# Fitting an antibody Fv to a DUF2969 protein

The binder covers a surface made of a helix, the strands beside it and nearby loops on a DUF2969 domain-containing protein from Lactobacillaceae. Hydrophobic side chains share this surface with polar and charged ones. Every structure and every change in binding described here comes from computation, and none has been measured.

Target sequence: MSKKDKSISVTLNETKVNDQTVTEVLIGKQIIGQVIQNGDRYEAEMMSDNQPFAHSKSFDESLQEVLSAYHLHKG

Starting Fv: VH: EVQLVQSGAEVKKPGESLKISCKGSGYTSINDWMGWVRQMPGKGLEWMGIILMGYNAIRYSPSFQGQVTISADKSITTAYLQWSSLKASDTAMYYCARSLKNRTKFYWGQGTLVTVSS VL: DIVMTQTPLSSPVTLGQPASISCRSSQSLVEGTGDNRLSWLQQRPGQPPRLLIYDASNRFSGVPDRFSGSGAGTDFTLKISRVEAEDVGVYYCMQTLGFSSTFGGGTKVEIK

Predicted complex (target, then binder):
């Protein structure tokens, strides 16, 4: 019988900082990562690292990098 | 063929709660997007929000933030839209829309008519 | 949110004649990949929306070739080369560049 996991909800919030679009990735009020638009690229950053670890020309790909990285470390 | 089947029409009174569902065919992939759209009688389409089901990652449109709850059960490829307290102004047709990869090609459910009246 | 402005509101068309629908966005819809994140939907009376065109110009499977999409950046057009009775309905543009998608206000195509 598979475990009945209670899913942790991740909320996404879009904001702008100095003409850059920033998508914050949150659990509750805690930002766990973000996607920053930098020109024609989207940079994925975990808040624990304070540096981009991936980038893509696709927003969805960079968002999924943050989400995937969180799932792996949450374990 | 992608299929979306929504729960049946609902007739409710103001103040009641409601949870409607949208079930997709096949298994949930990691990149499975499920959006919700409102269409008020005689009006256009309004994007309410979307969930990336593989990660339970939810984005609400600003005018719907705090007004509804979007959730999913990825084990049965089903997304939900909930109200804790319905208003007469919630009377509308509600559509789900599913994209299996990269929010490019959305497939649409048949709609769920919600009627809220005293 | 990206604002989508759609014109005209209503397009009465003689059967067999062309129709042209315009959609403008408040910002460029070009993603870094070069794709324009703009779709066109058709909603026939009493039916759910259905996808016609994705990425500005690509016809979805099963959509007749009388439907074509064009444009880039902030200006997009849907054309119906020869309107048929089954084309009556409301047409919407939809952007998927921002995480929160938005729709144009709709264009009603009807036979006059």

Binder residues are marked VH or VL and numbered sequentially along each chain, without an antibody numbering scheme. Each variant is compared with the parent sequence, the best design up to that point.

## CDR-L1 and the heavy-chain loops

Briefly, what does VL R37K do to binding? It has essentially no predicted effect. This CDR-L1 position makes no lasting contact with the target as either arginine or lysine, and the positive charge is preserved, so the interface probably feels little difference. The parent sequence keeps arginine.

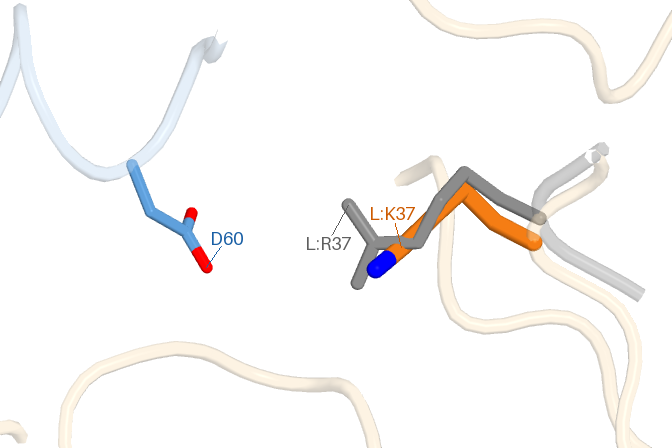
VL R37K is shown with target D60, with the old side chain in gray, the new one in orange and the target in blue. Throughout, dashed lines are the polar contacts of just the one model drawn; the text counts only contacts that most of the models share.

What would you predict for complex formation with VH W33R? It is predicted to be disfavoured. The CDR-H1 tryptophan rests against L63 on the target helix, whereas the arginine variant cannot be placed reliably on the target. A flexible, charged side chain is probably a poor replacement for a broad ring beside a leucine. Tryptophan stays.

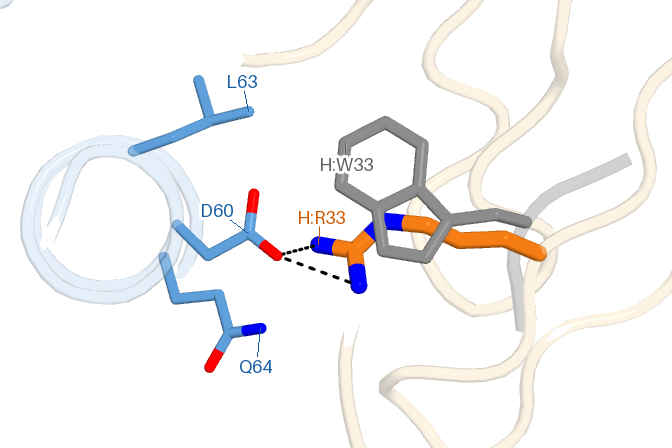
VH W33R is shown with target D60, L63 and Q64.

Up, down or flat: where does binding go with VL E31Q + G32S? Down, by prediction. In CDR-L1 of the parent sequence, E31 lies against target Y42 and S58 and hydrogen-bonds to the backbone of target F59, while VL G32 bonds backbone to backbone with target K57.

The variant has no dependable bound structure and is set aside. Glutamine may accept the hydrogen bond less well than glutamate, or serine may disturb a loop shape that glycine allows, but their effects cannot be separated.

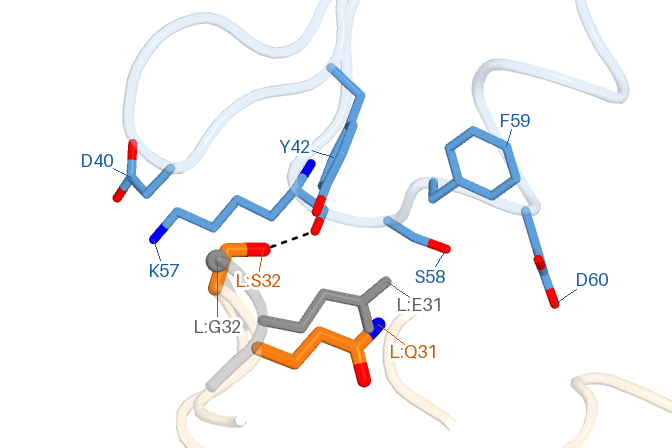
VL E31Q + G32S is shown with target D40, Y42, K57, S58, F59 and D60.

Does VH N31L + R59E bind more strongly than the parent sequence? No, predicted binding weakens greatly. VH N31 in CDR-H1 hydrogen-bonds to target Q64, and VH R59 in CDR-H2 leans on target L12. The variant's placement is uncertain, so we can only reason from chemistry: a leucine side chain cannot hydrogen-bond, and glutamate reverses arginine's charge while offering a shorter hydrocarbon stretch. Either could matter, and neither is kept.

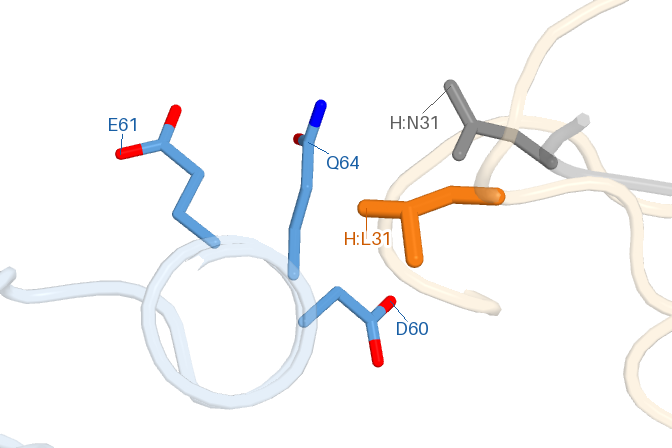
VH N31L is shown with target D60, E61 and Q64.

## CDR-L3, CDR-H2 and the target strands

What does VL V30L + G98R do to binding? Improves it, in the prediction. VL position 30, in CDR-L1, makes no persistent target contact before or after. In CDR-L3, the glycine also lacks one, but the new arginine reaches target E14 and forms a salt bridge.

That charge pair is a plausible source of the gain, although the substitutions are not tested apart. The variant ranks higher despite losing the hydrogen bonds from VH N31 to target Q64 and from VL G32 to target K57. Both substitutions enter the parent sequence.

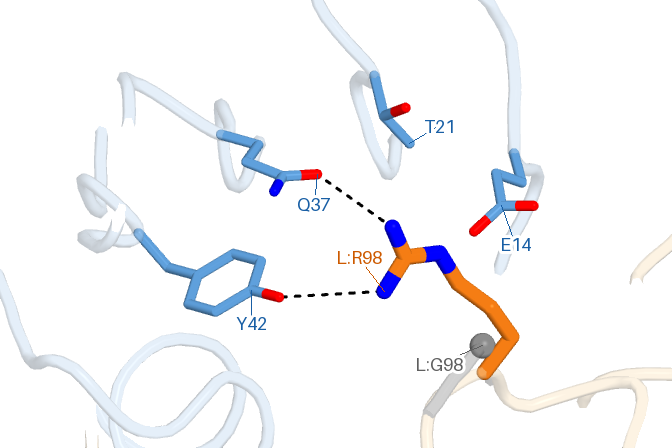
VL G98R is shown with target E14, T21, Q37 and Y42.

How should complex formation respond to VH N56D + VL G32S? It is predicted to be strongly disfavoured. VH N56 in CDR-H2 hydrogen-bonds to target S7 and S9 and to the backbone of target I8, and its main chain pairs with target V10. VL G32 now only grazes target D40 and K57.

No trustworthy complex emerges for the variant. Aspartate has asparagine's shape but lacks its side-chain hydrogen-bond donor, which could unsettle this network. However, VL G32S also appears in an earlier unfavourable pair and may share the blame. The parent sequence stands.

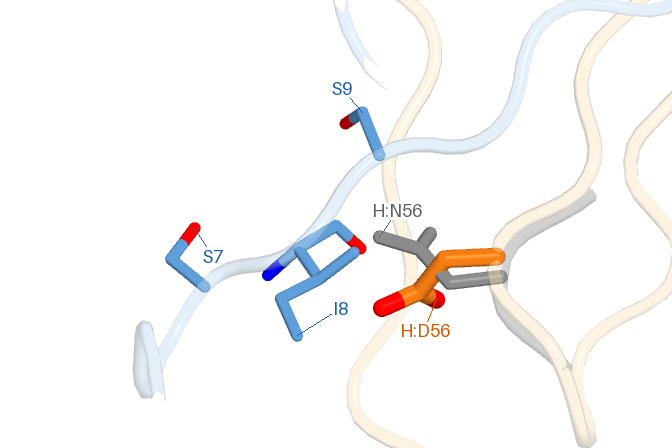
VH N56D is shown with target S7, I8 and S9.

Is binding up, down or flat with VH I58D? Sharply down, as computed. The backbone of this CDR-H2 isoleucine hydrogen-bonds to the backbones of target V10 and L12, much as neighbouring strands do in a sheet. Aspartate could in principle do the same, so the contacts alone do not explain the loss, and the variant's binding geometry is unresolved. One possibility is that β-branched isoleucine supports an extended backbone that aspartate favours much less. Isoleucine is retained.

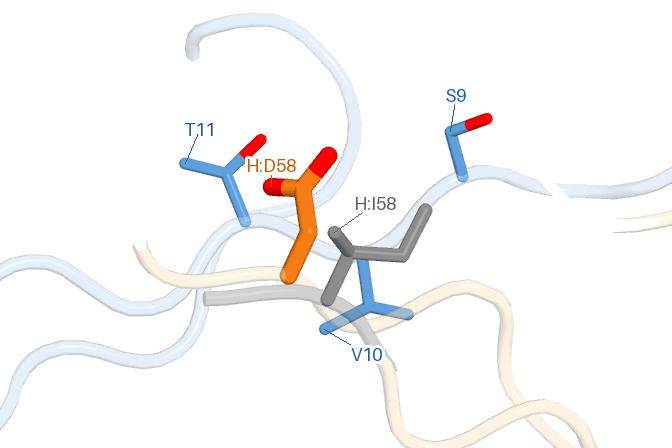
VH I58D is shown with target S9, V10 and T11.

Does VH N56L + R59E give stronger binding than the parent sequence? No, modelled binding weakens. VH L56 gives up the asparagine's polar network, lies against target D5, K6 and S7, and pairs its backbone with target I8 instead of V10. VH E59 still touches target L12.

Nearby, VH I58 gains a backbone bond to target I8 and loses the one to target L12. VH L52 now meets target Q64, and VL T33 leaves target S58. CDR-H2 appears to slip along the target strand, and the new contacts seem not to repay those lost. Neither substitution can be blamed alone, and both are dropped.

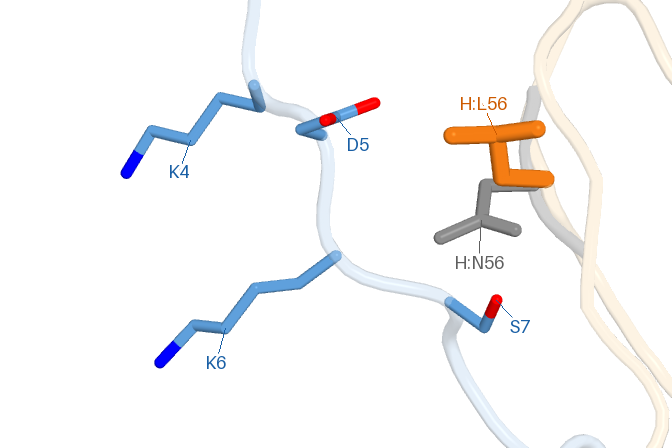
VH N56L is shown with target K4, D5, K6 and S7, with the old binder overlaid on the new pose.

## Along the target helix and its neighbours

Briefly, what does VL E31R do to binding? It severely impairs predicted binding. The glutamate sits against target Y42 and S58 and hydrogen-bonds to the backbone of target F59, where the helix begins. With arginine, no convincing arrangement of the complex is found.

The start of a helix exposes backbone NH groups, which suit a carboxylate and offer little to a bulky cation. This reading also fits the milder loss in the pair containing VL E31Q. Glutamate stays.

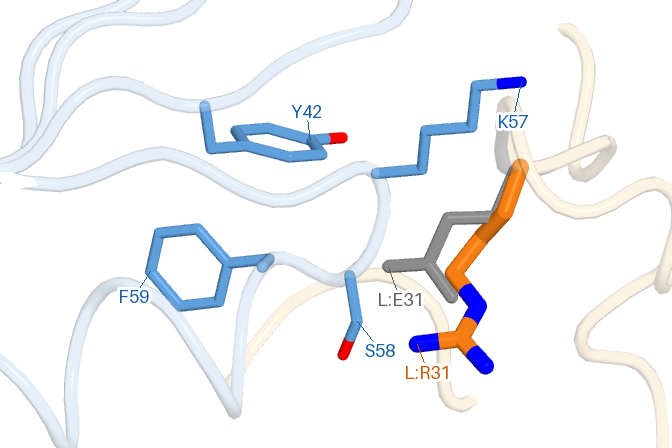
VL E31R is shown with target Y42, K57, S58 and F59, with the variant overlaid on the earlier design's pose.

What do you expect of complex formation with VH Y55A + VL R98H? It is predicted to be heavily disfavoured. VH Y55 in CDR-H2 covers target L67, S68 and H71, while VL R98 forms the salt bridge to target E14. The variant's structure is too uncertain to read, but alanine removes the ring, and histidine is shorter than arginine and mostly neutral. Both patches may therefore suffer, and the parent sequence is unchanged.

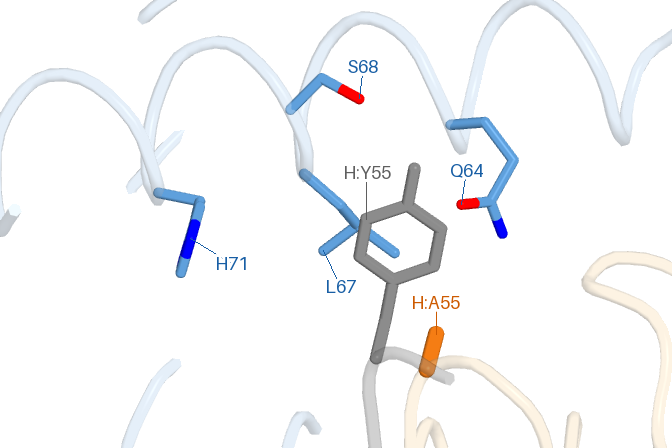
VH Y55A is shown with target Q64, L67, S68 and H71.

Up, down or flat for VH Y55H + R59Y? Predicted binding goes up. VH H55 keeps a ring against target L67 and makes hydrogen bonds to target Q64 and H71. VH Y59 takes over the arginine's contact with target L12, where an aromatic face may suit the leucine better.

Elsewhere, VH N31 regains its bond to target Q64, VH W33 settles against target L63, and VL G32 again pairs with the backbone of target K57. The credit belongs to the pair, and both substitutions are carried forward.

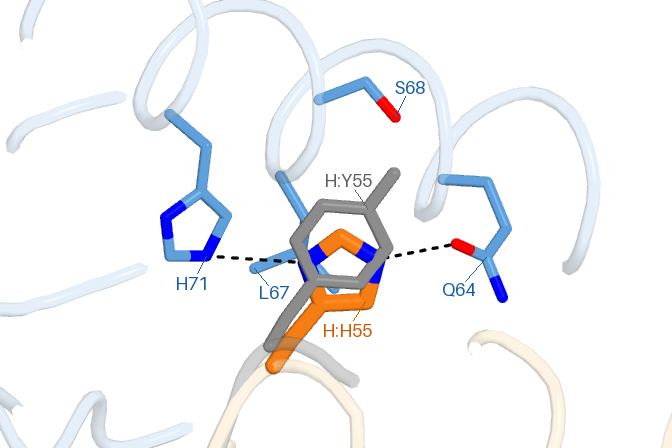
VH Y55H is shown with target Q64, L67, S68 and H71.

## The CDR3 loops and the hydrophobic patch

Does VL F99L bring stronger binding than the parent sequence? Yes, much stronger binding is predicted. The CDR-L3 phenylalanine touches target L12, E14, T23, F59 and L63, whereas leucine confines itself to target L12 and F59. Next door, VL R98 loses its salt bridge to target E14 and its contact with target F59, but gains a hydrogen bond to target T21. VL E31 gains packing against target Y42.

The contacts do not readily explain so large a gain. Perhaps the smaller hydrophobic side chain fits with less strain and lets its neighbours settle. Leucine joins the parent sequence.

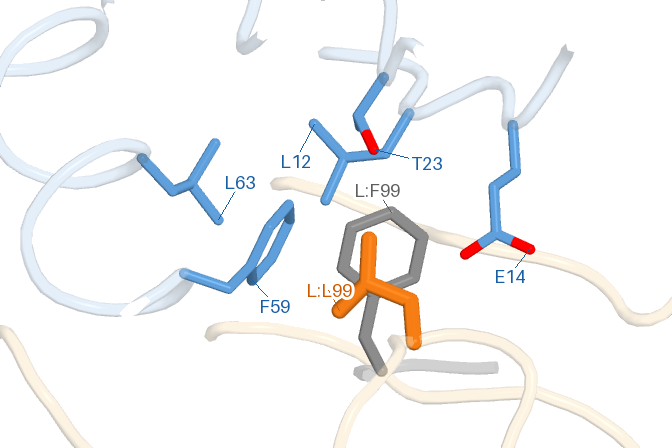
VL F99L is shown with target L12, E14, T23, F59 and L63.

In short, what does VH N102D do to binding? Next to nothing, by prediction. The CDR-H3 asparagine just brushes target D60, and the aspartate makes fuller contact with it. Neighbouring carboxylates might be expected to repel, yet no clear penalty appears, possibly because the adjacent VH R103 offsets the charge. The parent sequence keeps asparagine.

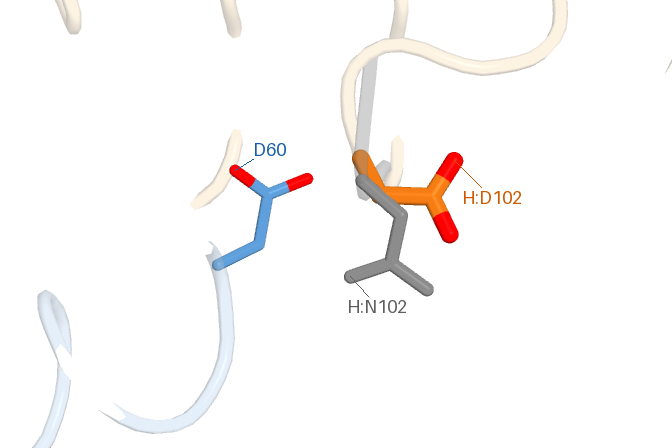
VH N102D is shown with target D60.

What is your forecast for complex formation with VL T33Y + R98E? It is predicted to be strongly disfavoured. In CDR-L1, threonine contacts target K57, while tyrosine lies against target D40 instead. VL G32 loses its backbone bonds to both, and VL E31 loses a hydrogen bond to target Y42. In CDR-L3, an arginine that rests on target E14 and bonds to target T21 gives way to a negative charge close to that same E14.

Charge repulsion and a disturbed CDR-L1 are both plausible causes. New contacts of VH W33, VH A57 and VL L99 with target D60, L67 and E14, respectively, do not compensate, and the pair is discarded.

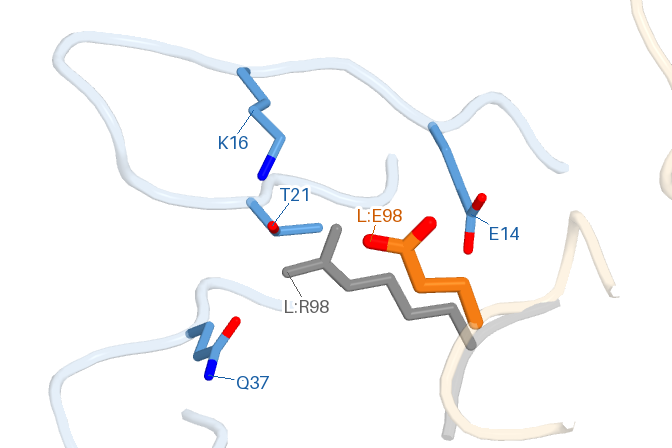
VL R98E is shown with target E14, K16, T21 and Q37.

Does VH A57M send binding up, down or leave it flat? Far down, as modelled. The CDR-H2 alanine nestles against target V10 and L12, and methionine keeps these contacts while reaching target L67. Although VL T33 picks up target S58, VL E31 loses it, and the bonds from VH H55 to target Q64 and from VL G32 to target K57 disappear. The longer side chain probably acts as a wedge, shifting the Fv enough to disturb distant contacts. Alanine stays.

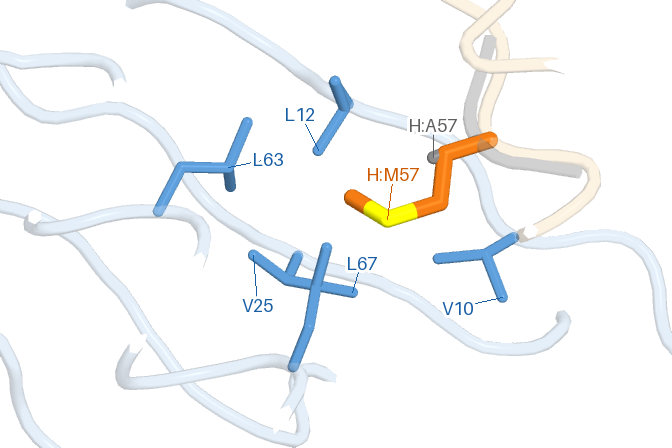
VH A57M is shown with target V10, L12, V25, L63 and L67.

## What this surface asks of a binder

The best design of the series carries VH Y55H + R59Y and VL V30L + G98R + F99L. It is predicted to bind far better than the starting Fv, and its interface is modelled with confidence.

Final Fv: VH: EVQLVQSGAEVKKPGESLKISCKGSGYTSINDWMGWVRQMPGKGLEWMGIILMGHNAIYYSPSFQGQVTISADKSITTAYLQWSSLKASDTAMYYCARSLKNRTKFYWGQGTLVTVSS VL: DIVMTQTPLSSPVTLGQPASISCRSSQSLLEGTGDNRLSWLQQRPGQPPRLLIYDASNRFSGVPDRFSGSGAGTDFTLKISRVEAEDVGVYYCMQTLRLSSTFGGGTKVEIK

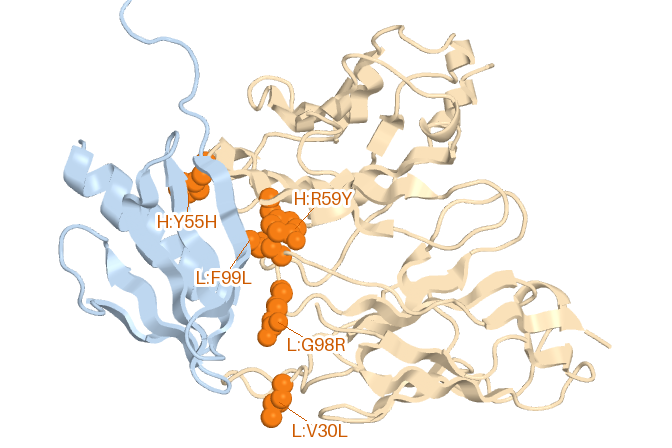
The final complex is shown with the target in pale blue, the binder in pale orange and the side chains that differ from the start as orange spheres.

Along the target strand, the predictions favour a CDR-H2 that pairs its backbone with target V10 and L12. The preferred residues are asparagine at VH 56, a small alanine at VH 57 and strand-forming isoleucine at VH 58. Flanking them, a hydrogen-bonding histidine at VH 55 and an aromatic tyrosine at VH 59 are favoured as a pair.

On the helix, the modelled interface uses VH W33 against target L63, VH N31 bonded to target Q64, and VH R103, which is never varied, in a salt bridge with target D60. At the helix's start, the predictions favour an acidic VL E31, with VL G32 and T33 lying close to the target loop. In CDR-L3 they favour arginine at VL 98 beside target E14 and T21, and leucine over phenylalanine at VL 99 against target L12 and F59, while VL S100 hydrogen-bonds to target E14.

The predictions argue against arginine at VH 33 or VL 31, aspartate at VH 58 and added bulk at VH 57. Acidic residues at VH 56, VH 59 or VL 98, and serine at VL 32, are also suspect, though they appear only in paired substitutions. On this surface, a side chain that fits and preserves the surrounding hydrogen bonds is expected to do more for binding than one that simply touches more of the target.